Researcher: The surface this minibinder covers is a patch of helices, strands and loops, rich in arginine and lysine, on a Fusobacteriaceae ToxN/AbiQ family toxin from a type III toxin-antitoxin system.

The target is: MKWCTIDKEFINYLKGFEPKIPDVNYGVTKLKPFFNPLFKVGNLVYVSQVTSPKPRHSLLKDDIDFIKLFVGTNLIGVVNLNYMFPVPSHLITEIEYSNIDMFKQFQSEKEKNSYIVLLKREMKEIKNKNIDRAAENLYQRKCTFPNDRVSKRCLEFKELEKYSINYEI

The 72-residue starting binder is: NEFYRRVLYDVLMIMEQNDDDDETFERMKVIIRILRRLIRENLGKLESGEITDDELEEMVERETEEEMRRQQ

In silico complex, binder last:
Amino acid sequence: MKWCTIDKEFINYLKGFEPKIPDVNYGVTKLKPFFNPLFKVGNLVYVSQVTSPKPRHSLLKDDIDFIKLFVGTNLIGVVNLNYMFPVPSHLITEIEYSNIDMFKQFQSEKEKNSYIVLLKREMKEIKNKNIDRAAENLYQRKCTFPNDRVSKRCLEFKELEKYSINYEI
Amino acid sequence: NEFYRRVLYDVLMIMEQNDDDDETFERMKVIIRILRRLIRENLGKLESGEITDDELEEMVERETEEEMRRQQ
């Protein structure tokens, strides 16, 4: 499981079919990384993001598609697995902590180190909570019981897979 | 607007999960009112990128807490 970026042209292509696919704006002061792999379907890799914590998130209960990440009692992020989506594997660029300067400009070494610490803490929680297995379970639930309430919150995974495969052709 | 959809989605889920809590419902109504106002007041800054989605979302949360204190 690693932090990554995704090819911008592919994201813009996929947003043409599903507006809920996140915007990718890699301005010099911003990086909104994805993490991968959740699981694979053929040559496609499912990815997700961590959303910054907000006070309202403490009023939400965890569910199969919504997971809060903590350090102790401190909420450090949330994961919305219902918005996970498939990406051709060659369009994914993995981020190493040692080369994160290639993806984001920092105003100081302190700012850079604080961001790396945050990413490491989030990744530790993602692994400890088996979010990759939770994602695969959600996918199977959507495919098996498409009319379930949780399934109706999910993106149309099978349609997105078709669009992602067609991008390659 | 992705930020608007994200906040609204969370509000609706919170209201659904807490349908017997009047304080939570009042808080969610306040969030929506403040969200609509701040988007209207900052529409040009959002379109130009002078204000980011994260900054506006932080303003919504901060003003909501202030308003909830005033309503005591």
């Amino acid at each position: 499981m690693k932090w990554c970026t995704i090819d911008k042209e592919f994201i813009n292509y996929l947003k043409g079919f599903e507006p809920k696919i996140p915007d990718v704006n890699y301005g010099v002061t911003k990086l909104k990384p994805f993490f991968n792999p959740l699981f694979k379907v053929g040559n496609l890799v499912y990815v997700s993001q961590v959303t910054s914590p907000k006070p309202r998130h403490s009023l939400l209960k965890d569910d199969i598609d919504f997971i809060k990440l903590f350090v102790g009692t401190n909420l450090i992020g949330v994961v919305n697995l219902n918005y996970m989506f498939p990406v051709p594997s060659h369009l994914i660029t993995e981020i190493e902590y040692s080369n994160i300067d290639m993806f984001k400009q920092f105003q100081s070494e302190k700012e850079k180190n604080s961001y790396i610490v945050l990413l490491k803490r989030e990744m530790k929680e993602i692994k400890n909570k088996n979010i990759d297995r939770a994602a695969e379970n959600l996918y199977q639930r959507k495919c098996t019981f498409p009319n379930d309430r949780v399934s109706k919150r999910c993106l149309e995974f099978k349609e997105l897979e078709k669009y992602s495969i067609n991008y390659e052709i | 607007n992705e930020f608007y959809r994200r906040v609204l989605y969370d509000v609706l889920m919170i209201m659904e999960q807490n349908d017997d809590d009047d304080e939570t419902f009042e808080r969610m109504k306040v969030i929506i009112r403040i969200l609509r106002r701040l988007i209207r007041e900052n529409l040009g800054k959002l379109e130009s990128g002078e204000i980011t989605d994260d900054e506006l979302e932080e303003m919504v949360e901060r003003e909501t807490e202030e308003e909830m204190r005033r309503q005591q």

Modeller: Its first and third helices supply most of the contacts. All structures here are computed, and every effect on binding is a judgment from the predicted interface, not a measurement.

Researcher: The first trial is E16D+E57K. Binder E16 forms a salt bridge with target R149, and E57 with target R56. What happens?

Modeller: The modelled interaction gets weaker. The binder shifts, with D16 meeting target R56, H57 and N80, and K57 finding no lasting partner. Lysine probably suits this positive patch poorly.

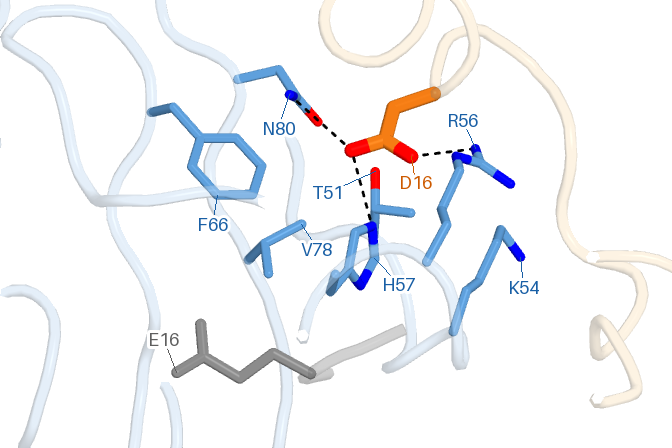
E16D near target R56, H57 and N80, with the old binder overlaid on the new pose (old side chain gray, new orange, target residues blue). In every panel, a dashed line is a polar contact in that particular model; the text goes by what most predictions agree on, which may be fewer bonds.

Researcher: And R6Q+E41Q+E57K? Binder R6 and E57 both lie near target R56, while E41 has no steady contact.

Modeller: It underperforms in silico. In an altered pose, Q6 touches target R149, while Q41 and K57 stay unengaged. Removing R6's repulsion apparently cannot offset the lost salt bridge.

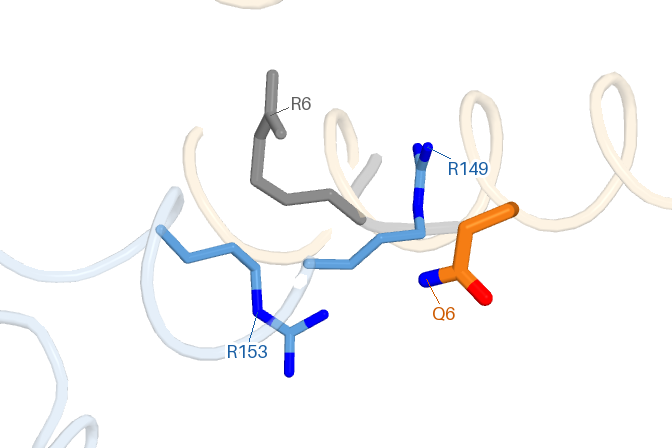
R6Q near target R149 and R153, overlaid in the new pose.

Researcher: What about M13N+E16D, where the original residues rest against target R153 and R149, respectively?

Modeller: The modelled interaction gets much weaker, and the binder cannot be placed reliably. Shorter polar side chains may fail to reach those arginines.

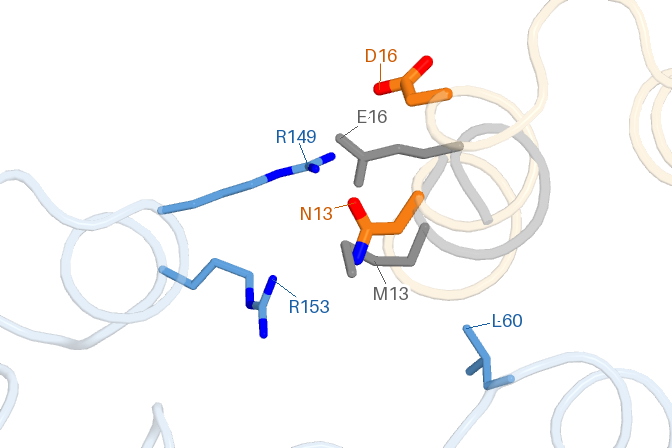
M13N+E16D laid onto the earlier pose, near target L60, R149 and R153.

Researcher: Next is D10W+T52K+D54W. Binder D10 engages target R56, H57 and L60, T52 touches target K30, and D54 grazes target S52.

Modeller: It underperforms badly in silico, with no dependable pose. Tryptophan cannot reproduce D10's salt bridge and may crowd the site, though the other mutations could contribute.

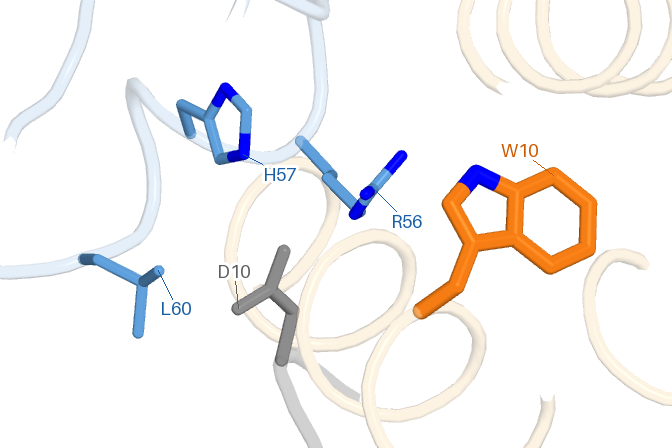
D10W laid onto the earlier pose, near target R56, H57 and L60.

Researcher: How does I31R+E57D+E61M fare? Binder I31 grazes target R56, and both glutamates form salt bridges with that arginine.

Modeller: The modelled interaction weakens. The binder moves, and none of the new residues holds a contact. Less negative charge around target R56 is a plausible cause.

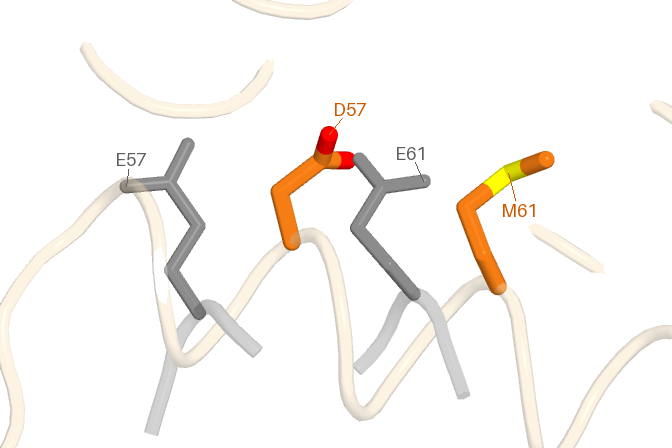
E57D and E61M, overlaid in the new pose, with no target residue close enough to draw.

Researcher: D10T+E57K+E61D changes the acids that pair with target R56. What follows?

Modeller: This variant underperforms in silico. It sits differently, with all three positions disengaged, probably because the acidic cluster around the arginine is dismantled.

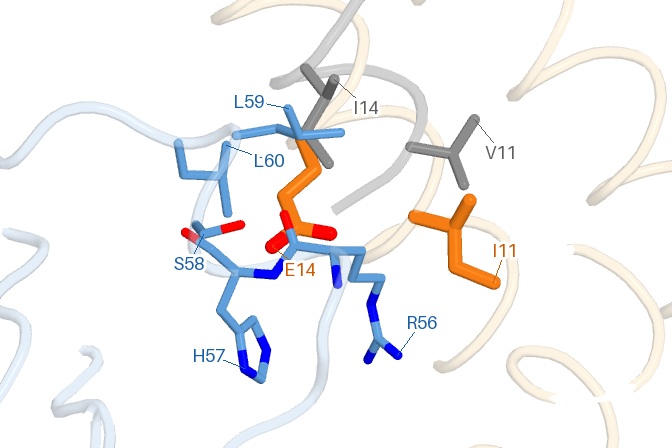
D10T and E57K, overlaid in the new pose, with no target residue close enough to draw.

Researcher: And V11I+I14E? Binder V11 has no stable partner, while I14 nestles against target R56, L59 and L60.

Modeller: The modelled interaction becomes far weaker, leaving the placement uncertain. Burying a charge against two leucines is likely costly.

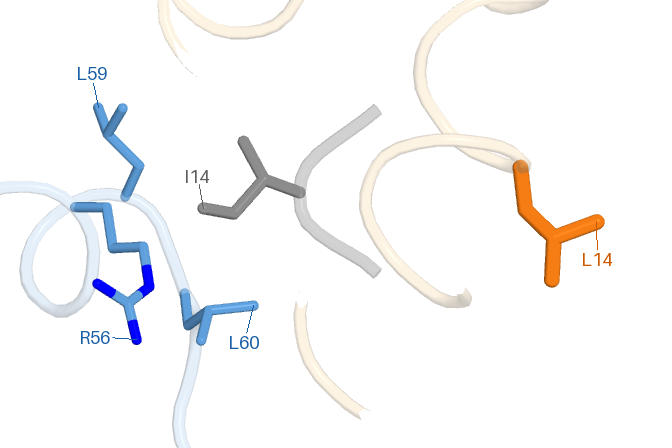
V11I+I14E laid onto the earlier pose, near target R56, L59 and L60.

Researcher: E2H+I14L changes that isoleucine along with binder E2, which hydrogen-bonds to the backbone of target D23. The result?

Modeller: It underperforms heavily in silico, and no convincing pose emerges. Leucine is also hydrophobic, so shape may matter at position 14, although E2H could share the blame.

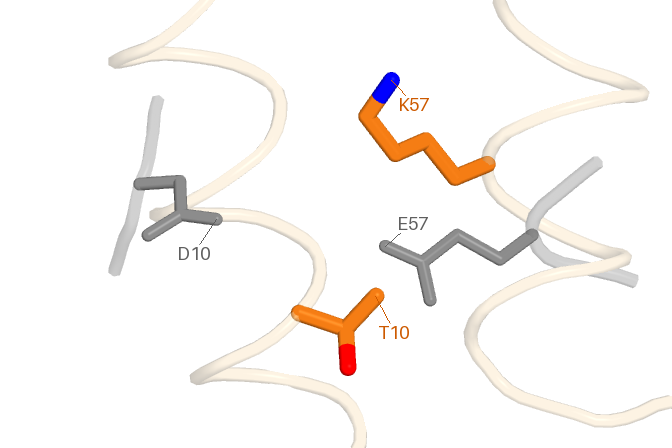
I14L laid onto the earlier pose, near target R56, L59 and L60.

Researcher: What of I14E+E16D, at the contacts with the target's leucines and R149?

Modeller: The modelled interaction is much weaker, without a trustworthy placement. The pair probably sacrifices both nonpolar packing and reach toward the arginine.

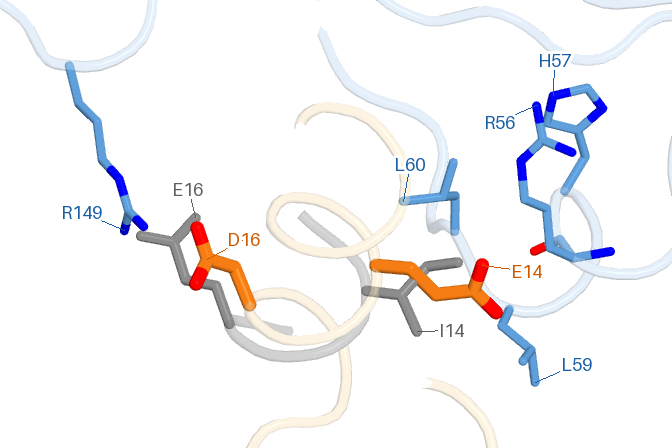
I14E+E16D laid onto the earlier pose, near target L59, L60 and R149.

Researcher: And I14M+R62E? Binder I14 faces those leucines, while R62 makes no lasting target contact.

Modeller: In silico it underperforms by a wide margin, and its pose is unreliable. Flexible methionine may fit less snugly than branched isoleucine.

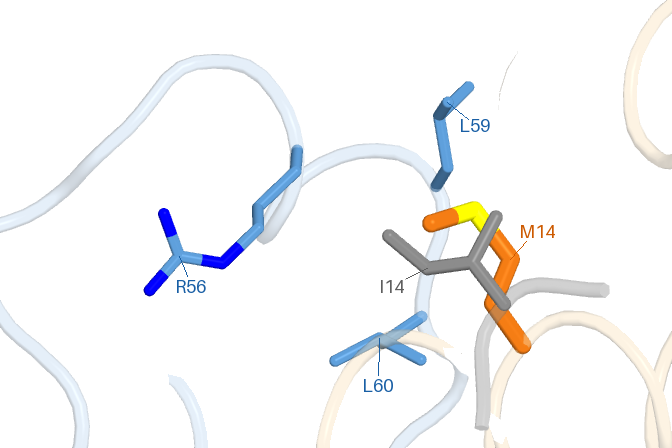
I14M beside target R56, L59 and L60.

Researcher: Next is Y9N+I31F+E61D. Binder Y9 hydrogen-bonds to target N82, I31 grazes target R56, and E61 meets target K54, P55 and R56.

Modeller: It outperforms the start in silico and becomes the working design. N9 lies against target Y83, F31 still only grazes R56, and D61 keeps just P55. Binder R6 leaves target R56 for Y83, and M13 gains target L60 and F66, while D10 loses L60. Better packing and less repulsion may explain the gain, but no single mutation can take credit.

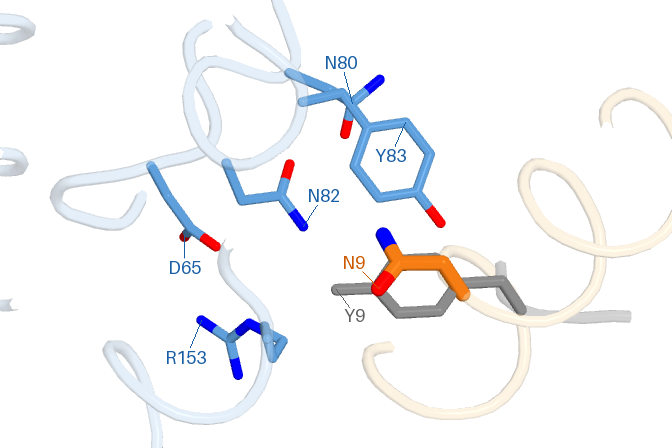
Y9N near target N82, Y83 and R153.

Researcher: On that design, what does E2D+R6F+I14Y do? Binder E2 touches target K20 and P22, R6 touches target Y83, and I14 meets the leucines.

Modeller: The modelled interaction weakens sharply, with no clear docking position. Tyrosine may be the wrong shape for isoleucine's space.

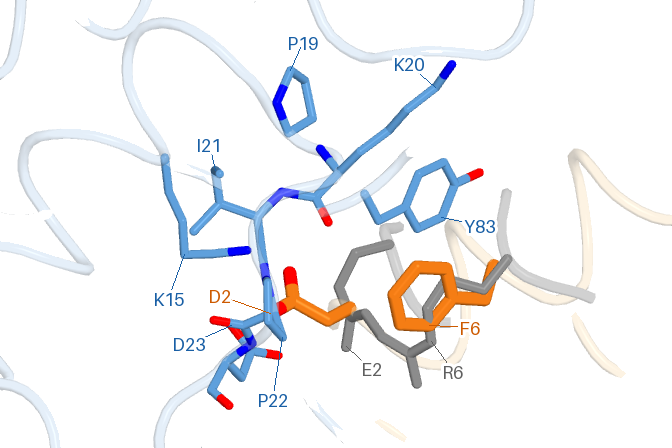
E2D and R6F laid onto the earlier pose, near target K20, P22 and Y83.

Researcher: And D53E+E58D? Binder D53 just brushes target K32, and E58 has no regular partner.

Modeller: The modelled interaction gets stronger, so both mutations join the working design. Neither new residue holds a target contact, and binder E16 now lies near the like-charged target D63. These contacts do not explain the improvement.

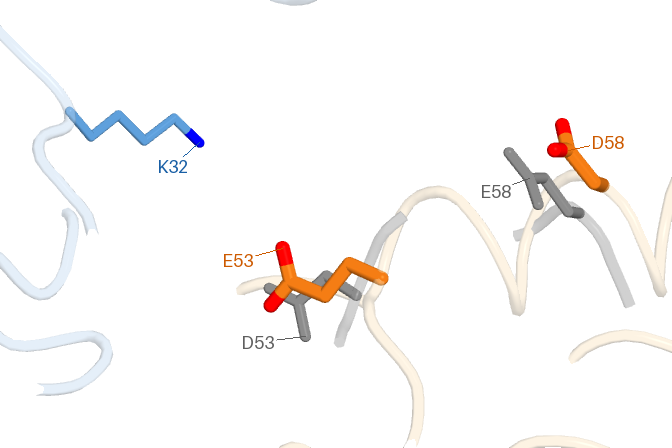
D53E+E58D with target K32.

Researcher: What about N9D+I14K? Binder N9 now hydrogen-bonds to target N82 and touches Y83, while I14 keeps its usual neighbours.

Modeller: It greatly underperforms the working design in silico, with an uncertain pose. Lysine would put positive charge beside target R56 and the leucines, probably a poor match for both.

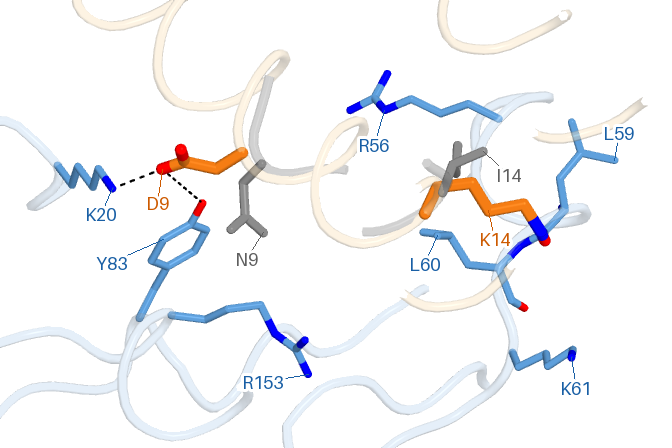
N9D+I14K near target R56, L59, L60 and Y83.

Researcher: In T24I+L43E+L56V, binder T24 brushes target L59, and neither leucine has a steady target contact. How does it do?

Modeller: The modelled interaction gets much weaker. Contacts at those positions are unchanged and offer no explanation. The leucines might support the binder's own fold.

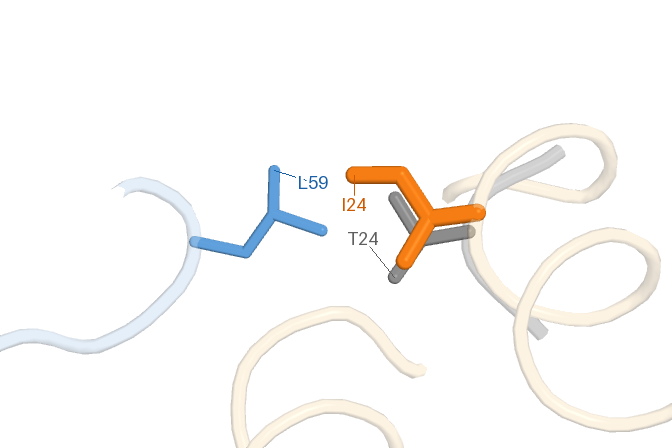
T24I beside target L59.

Researcher: And R6Q+N9Y+E57D? Binder R6 and N9 touch target Y83, and E57 pairs with target K54 and R56.

Modeller: It underperforms severely in silico. Q6 only skims Y83, Y9 turns to target R153, and D57 keeps its R56 salt bridge. Despite new contacts elsewhere, binder M13 loses target L60 and F66, and D10 loses its packing against R56, which may account for the drop.

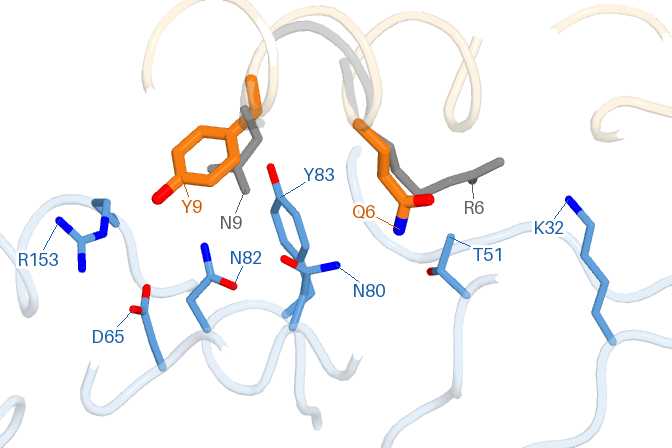
R6Q and N9Y near target N82, Y83 and R153.

Researcher: What does E2R+N18D do? Binder E2 rests on target P22, and N18 hydrogen-bonds to the backbone of target L59.

Modeller: The modelled interaction gets far weaker. R2 touches target K20 and P22, but D18 disengages, and binder N9 loses target N82 and Y83. Aspartate lacks asparagine's hydrogen-bond donor, which may cost the backbone contact.

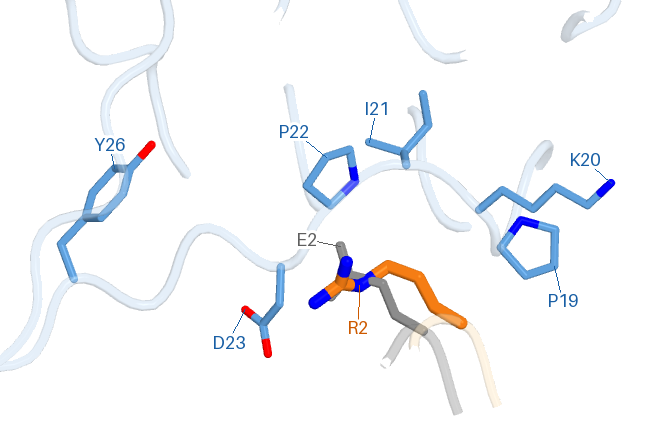
E2R near target K20, P22 and D23.

Researcher: And E16D+Q17E+E57F? Binder E16 pairs with target R149 and R153, Q17 hydrogen-bonds to target K61's backbone, and E57 pairs with target K54 and R56.

Modeller: It underperforms markedly in silico and cannot be positioned with confidence. Several polar links are probably disrupted together.

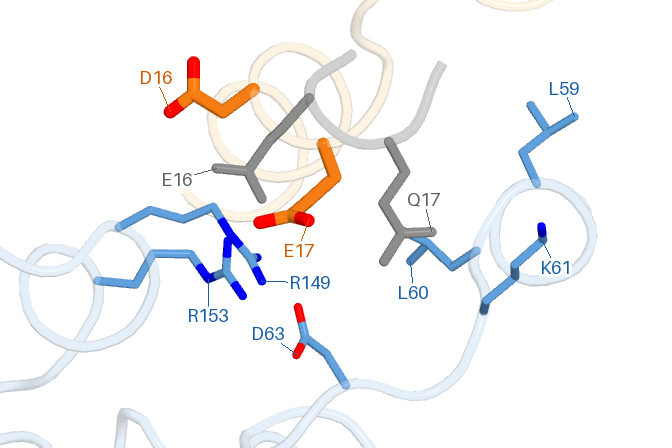
E16D and Q17E laid onto the earlier pose, near target K61, R149 and R153.

Researcher: Which design comes out best overall?

Modeller: The one carrying Y9N+I31F+D53E+E58D+E61D, whose modelled interaction is far stronger than the start's: NEFYRRVLNDVLMIMEQNDDDDETFERMKVFIRILRRLIRENLGKLESGEITEDELEDMVDRETEEEMRRQQ

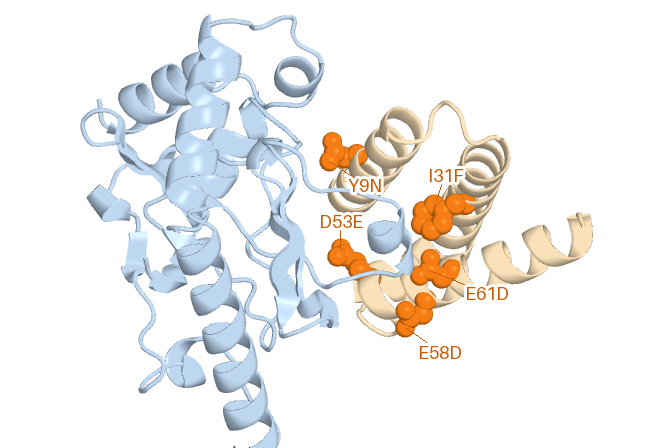
The final complex, with the target pale blue, the binder pale orange and side chains that differ from the start as orange spheres.

Researcher: What does this target want from a binder?

Modeller: The predictions favor a hydrophobic centre flanked by acids. Binder I14 fits against target R56, L59 and L60, and M13 against L60, F66 and R153. Around them, binder D10 pairs with target R56, E57 with K54 and R56, D54 with K54, and E16 with R149 and R153. Neutral amides add hydrogen bonds, from binder N9 to target N82 and from Q17 and N18 to the target backbone.

The predictions disfavor replacing I14, even with another hydrophobic residue, as well as shortening E16, changing D10 or E57, and adding positive charge near target R56. Because every trial combines mutations, these preferences remain inferences about the individual positions.